The target is a DUF6970 domain-containing protein from Bacteroidota: MKRYIILIIGLSIVYISSCQKLNIEKGTPKCITSLIKDFDNSQNCMDSVNVKKYSFQGKIVYVFNPGICGADMTSEVVDYNCNSLGFLGGISGNTIINCEDFSHAKFESVTWEKK

The starting antibody Fv, with VH and VL each numbered sequentially: VH: QVQLQQPGAELVKPGASVKLSCKASGYDIAVYYMNWVKQRPGQGLEWIGNIRAYSGDINYNERFKSKATLTVDTSSSTAYMQLSSLTSDDSAVYYCARPKLGVGGLAYWGQGTLVTVSA VL: EIVMTQAAPSVPVTPGESVSISCRSSKSLVDSDGVNWLYWFLQRPGQSPQLLIYRVSNRYSGVPDRFSGSGSGTAFTLRISRVEAEDVGVYYCLQGLEYPYTFGAGTKLELK

All structures and binding effects described here are computed predictions, not laboratory measurements.

## VH Y27N

Due to VH Y27N, the predicted interaction is undermined. In CDR-H1, Y27 rests against target D38. Asparagine keeps that contact, but the pose shifts, and the smaller amide probably offers less surface than the ring. The starting design remains the incumbent.

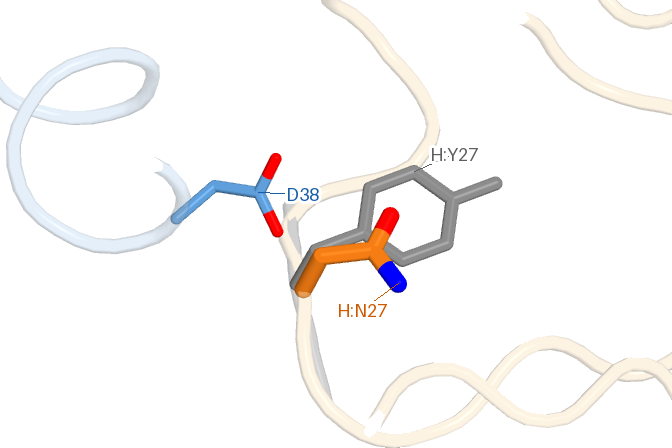
VH Y27N beside target D38, with the old side chain gray, the new one orange and target residues blue. Here and below, any dashes link polar atoms that lie close in one sampled model; the text follows the consensus of the predictions, so the two can differ.

## VH Y32D

Our model suggests that VH Y32D severely hinders recognition of the target. This CDR-H1 tyrosine lies against target L35 and D38 and hydrogen-bonds to the latter. With aspartate, no reliable pose emerges, plausibly because its carboxylate repels that of D38.

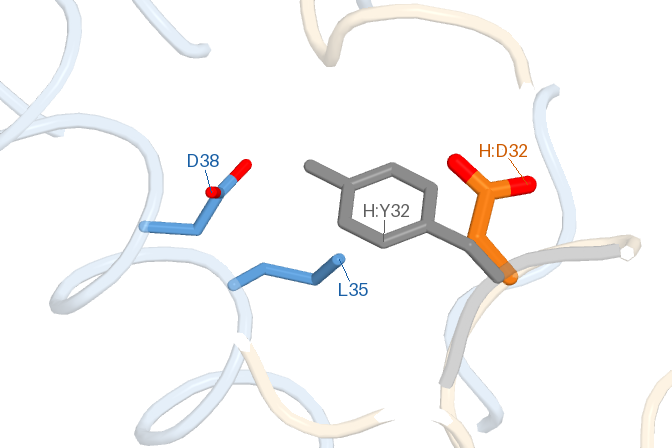
VH Y32D laid onto the incumbent's pose, near target L35 and D38.

## VH K100Y

Consider VH K100Y. Relative to the incumbent, predicted affinity is sharply lowered. In CDR-H3, K100 only grazes target S42, Q43 and E76, yet the variant cannot be placed with confidence. Such slight contacts do not explain this, though lost charge near E76 or the ring's bulk may contribute.

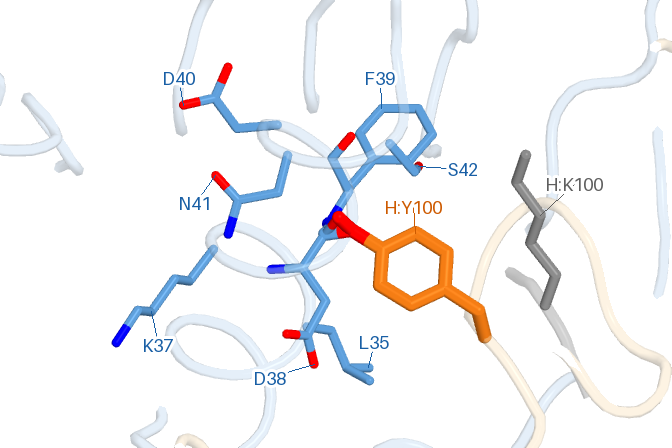
VH K100Y with the target stretch from K37 to S42.

## VL D33L

Following VL D33L, the binder is expected to bind much more weakly. In CDR-L1, D33 sits against target I96, I97 and N98 and hydrogen-bonds to the backbone of N98 and C99. Leucine touches only N98, while VL V35 picks up target F87. New hydrophobic contact apparently cannot replace a carboxylate that engages exposed backbone.

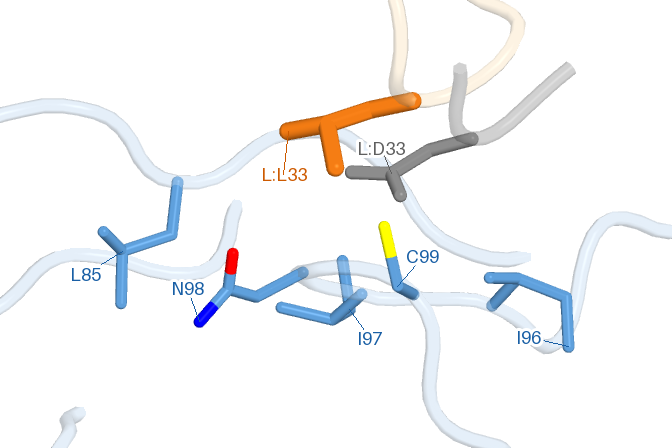
VL D33L with target L85 and I96 to C99.

## VH R52L

Due to VH R52L, the modelled interaction is badly undermined. From CDR-H2, R52 hydrogen-bonds to target N83 and the backbone of C82. Leucine is shorter and has no side-chain donors, which likely explains why the pose becomes uncertain.

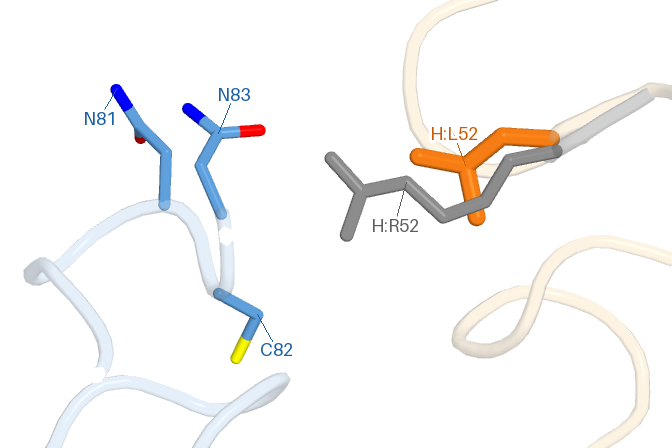
VH R52L laid onto the incumbent's pose, near target N81, C82 and N83.

## VL Y54F

Our model suggests that VL Y54F enhances recognition of the target. This framework position just brushes target T74 with either ring, so the contacts do not explain the gain. Perhaps the hydroxyl was costly to shield from water. This variant becomes the incumbent.

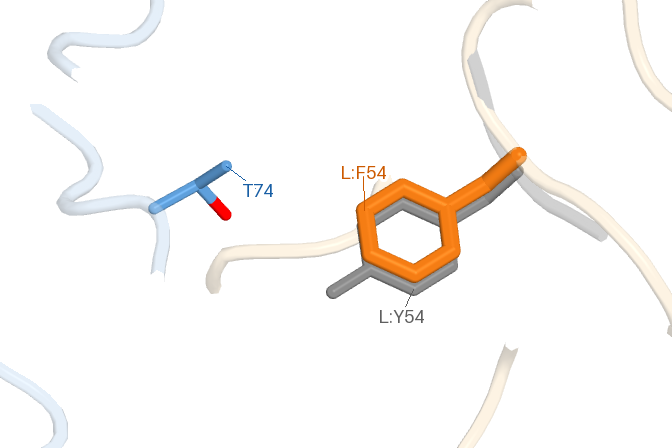
VL Y54F beside target T74.

## VH R98L

With VH R98L, predicted affinity falls far below the incumbent's. R98, in CDR-H3, forms a salt bridge with D38 on a target helix. Leucine cannot pair with that charge, and no dependable pose is found, suggesting that the bridge anchors the complex.

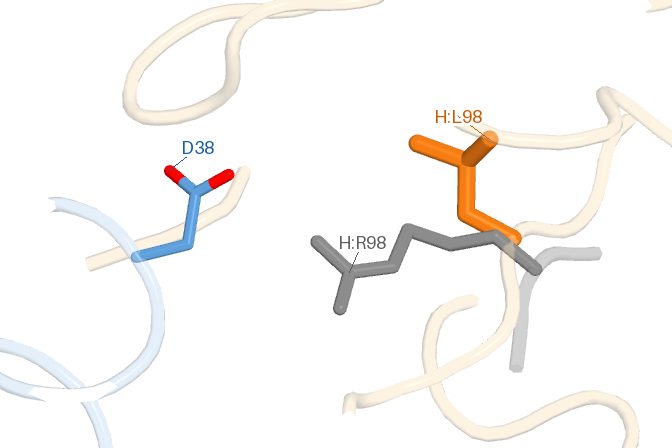
VH R98L beside target D38.

## VL S57A

Following VL S57A, the binder is predicted to bind more strongly. In CDR-L2, serine and alanine both make only glancing contact with target I91, though a methyl may suit that greasy neighbor better than a hydroxyl. The gain comes despite the loss of a backbone hydrogen bond from VH G102 to target T74. The incumbent now carries VL Y54F and S57A.

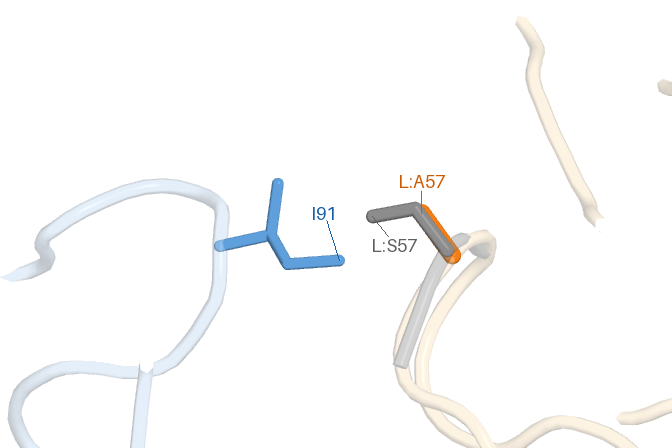
VL S57A beside target I91.

## VL D33L on the updated incumbent

Due to VL D33L, the computed interaction is again badly undermined. Leucine meets target L85 and N98, and VL V35 reaches target F87, but the aspartate's backbone hydrogen bonds are gone. The pose also shifts, and VL N58 loses its hydrogen bond to the backbone of target I91. The repeated loss argues that this site needs polar recognition.

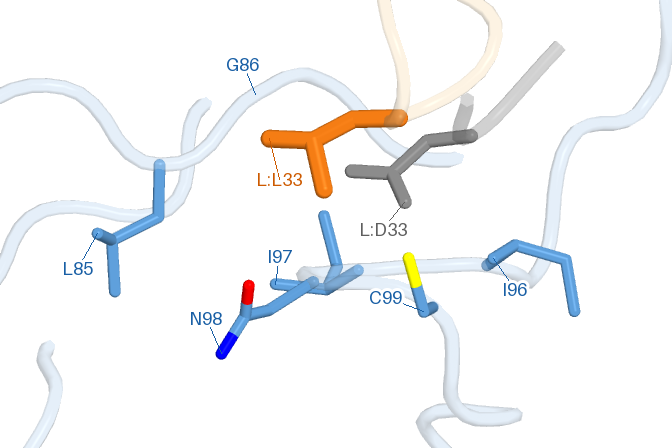
VL D33L with target L85, G86 and I96 to C99.

## VH G104I

Our model suggests that VH G104I greatly hinders recognition. This CDR-H3 glycine scarcely reaches target F87, whereas isoleucine presses against E76 and F87. The pose moves and VL N58 again loses its bond to target I91, so the branched side chain probably acts as a wedge or strains the loop.

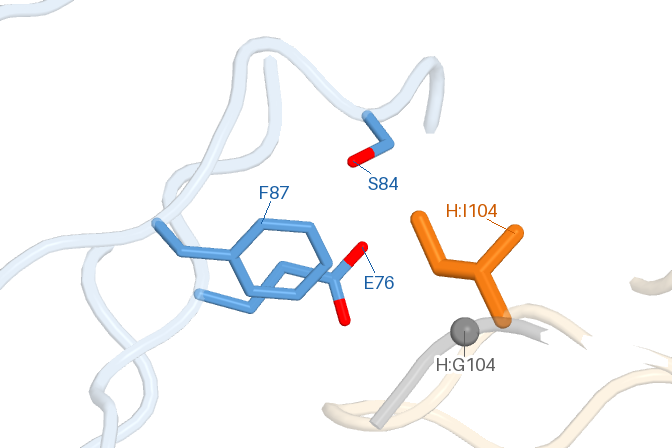
VH G104I with target E76, S84 and F87.

## VH D28G

Consider VH D28G. Predicted affinity is lowered relative to the incumbent. In CDR-H1, D28 touches and hydrogen-bonds to target S34, while glycine holds no lasting contact. Losing the acceptor for the serine hydroxyl is the likely cost, and the loop may also loosen.

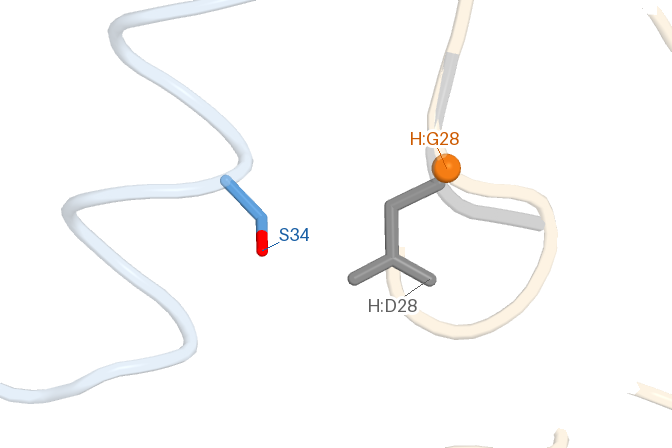
VH D28G beside target S34.

## VH Y32Q

Following VH Y32Q, the binder is expected to bind more strongly. Glutamine gives up the ring's packing against target L35 and D38 but still hydrogen-bonds to D38. As the pose shifts, the VH G26 backbone gains a hydrogen bond to target N41, and VH L101 leaves target E76. Taken with Y32D, this suggests that the position needs a neutral donor for D38 and can spare the ring. The edit joins the incumbent.

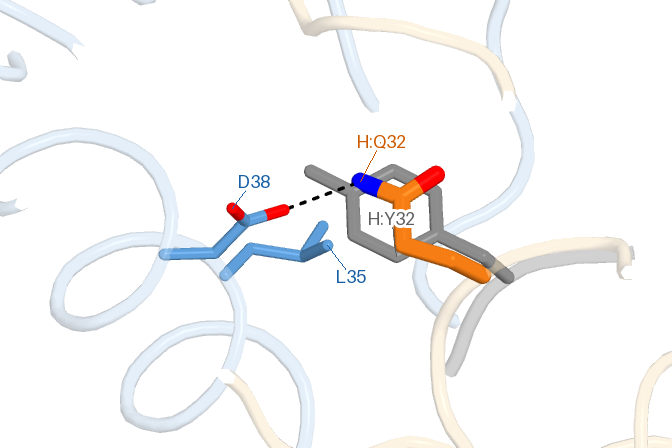
VH Y32Q with target L35 and D38.

## VL N58Y

Due to VL N58Y, the predicted interaction is heavily undermined. In CDR-L2, N58 hydrogen-bonds to the backbone of target I91. Tyrosine also makes such a bond and adds packing against T74, G90 and I91. The contacts alone do not account for the loss, although the ring may crowd this target loop.

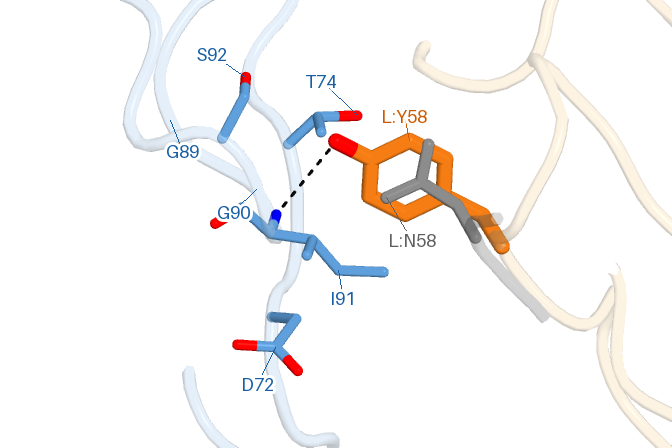
VL N58Y with target D72, T74 and G89 to S92.

## VL S32R

Our model suggests that VL S32R has little effect on recognition. The CDR-L1 serine skims target C99, and arginine lies more fully against it. That extra contact may merely offset the cost of ordering a long side chain. The incumbent keeps serine.

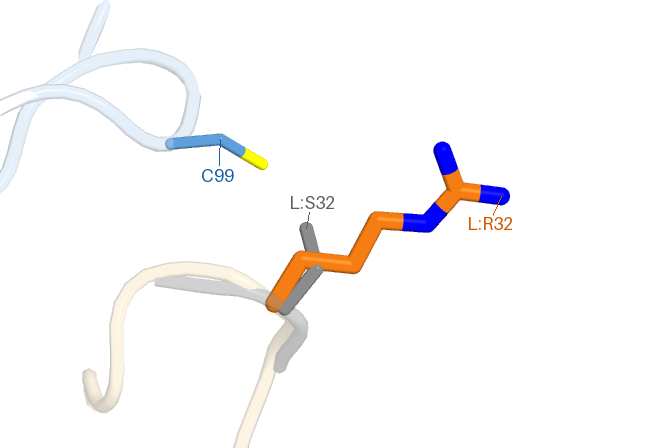
VL S32R beside target C99.

## VL W37F

Consider VL W37F. Predicted affinity is neither appreciably raised nor lowered. Both side chains rest on target F87, so the smaller ring seems sufficient for this aromatic contact. The incumbent retains tryptophan.

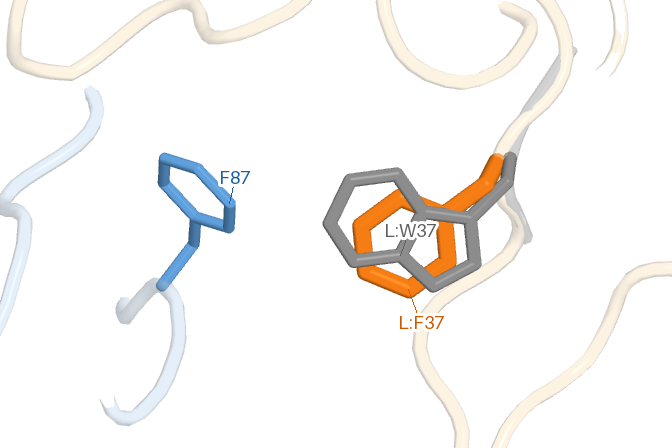
VL W37F beside target F87.

## VH Y27R

Following VH Y27R, the binder is predicted to bind far more weakly. Y27 lies against target D38, so arginine might look like a natural partner, yet no trustworthy pose results. Since asparagine also lost ground, the ring itself probably matters, for packing or for the shape of CDR-H1.

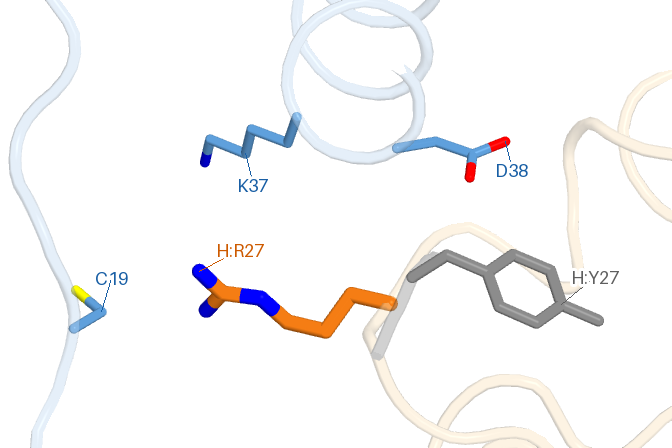
VH Y27R laid onto the incumbent's pose, near target C19, K37 and D38.

## VL R55A

Due to VL R55A, the modelled interaction is undermined. In the incumbent, this CDR-L2 arginine lies against target F87, whereas alanine has no persistent contact. VL F54 settles onto target T74, but that apparently does not replace the long side chain's cover of the ring. The edit is dropped.

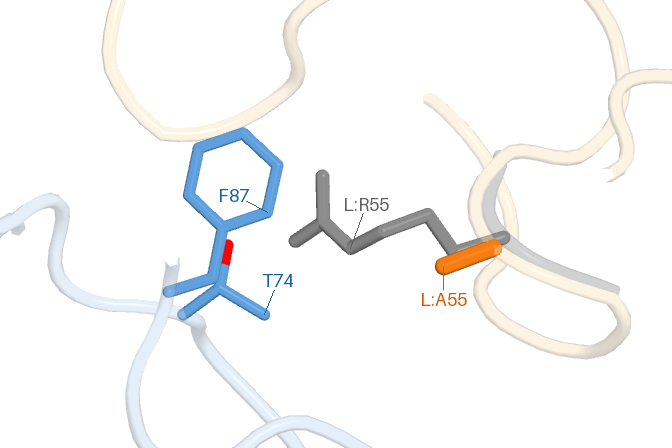
VL R55A with target T74 and F87.

## The final design

The best design combines VH Y32Q with VL Y54F and S57A. It has a confidently modelled interface and is predicted to bind far better than the start: VH: QVQLQQPGAELVKPGASVKLSCKASGYDIAVQYMNWVKQRPGQGLEWIGNIRAYSGDINYNERFKSKATLTVDTSSSTAYMQLSSLTSDDSAVYYCARPKLGVGGLAYWGQGTLVTVSA VL: EIVMTQAAPSVPVTPGESVSISCRSSKSLVDSDGVNWLYWFLQRPGQSPQLLIFRVANRYSGVPDRFSGSGSGTAFTLRISRVEAEDVGVYYCLQGLEYPYTFGAGTKLELK

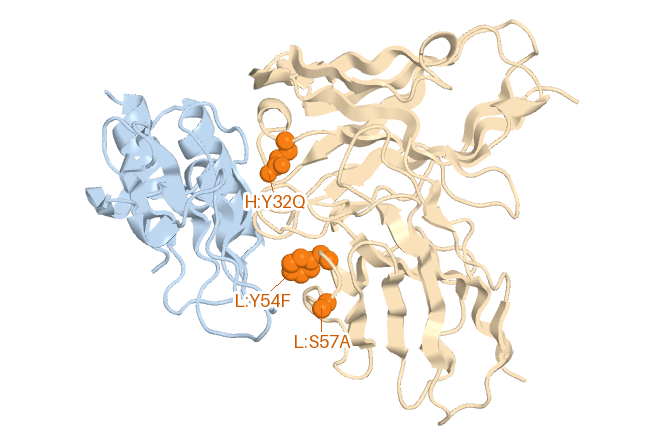
The final complex, with the target pale blue, the binder pale orange and side chains that differ from the start as orange spheres.

## What this target wants

The predictions favor a binder organized around target D38, with a positive charge at VH R98, a neutral donor at VH Q32 and an aromatic ring at VH Y27. Nearby, VH D28 supplies an acceptor for target S34. VH V31 and L101 cover hydrophobic surface around target L35, though neither was varied.

The target's loops call for polar partners: long donors like VH R52 for C82 and N83, the VL D33 carboxylate for the backbone of N98 and C99, and the compact VL N58 amide for the backbone of I91. Target F87 is best met by an aromatic at VL 37, either tryptophan or phenylalanine, together with VL R55. At the margins, the predictions prefer VL F54 and A57 to their hydroxyl-bearing counterparts.

They disfavor an acid at VH 32, leucine in place of the charged anchors, and trimming away VH D28 or VL R55. They also disfavor tyrosine at VH 100 and added bulk at VH 104 or VL 58, where extra contact accompanies much weaker predicted binding.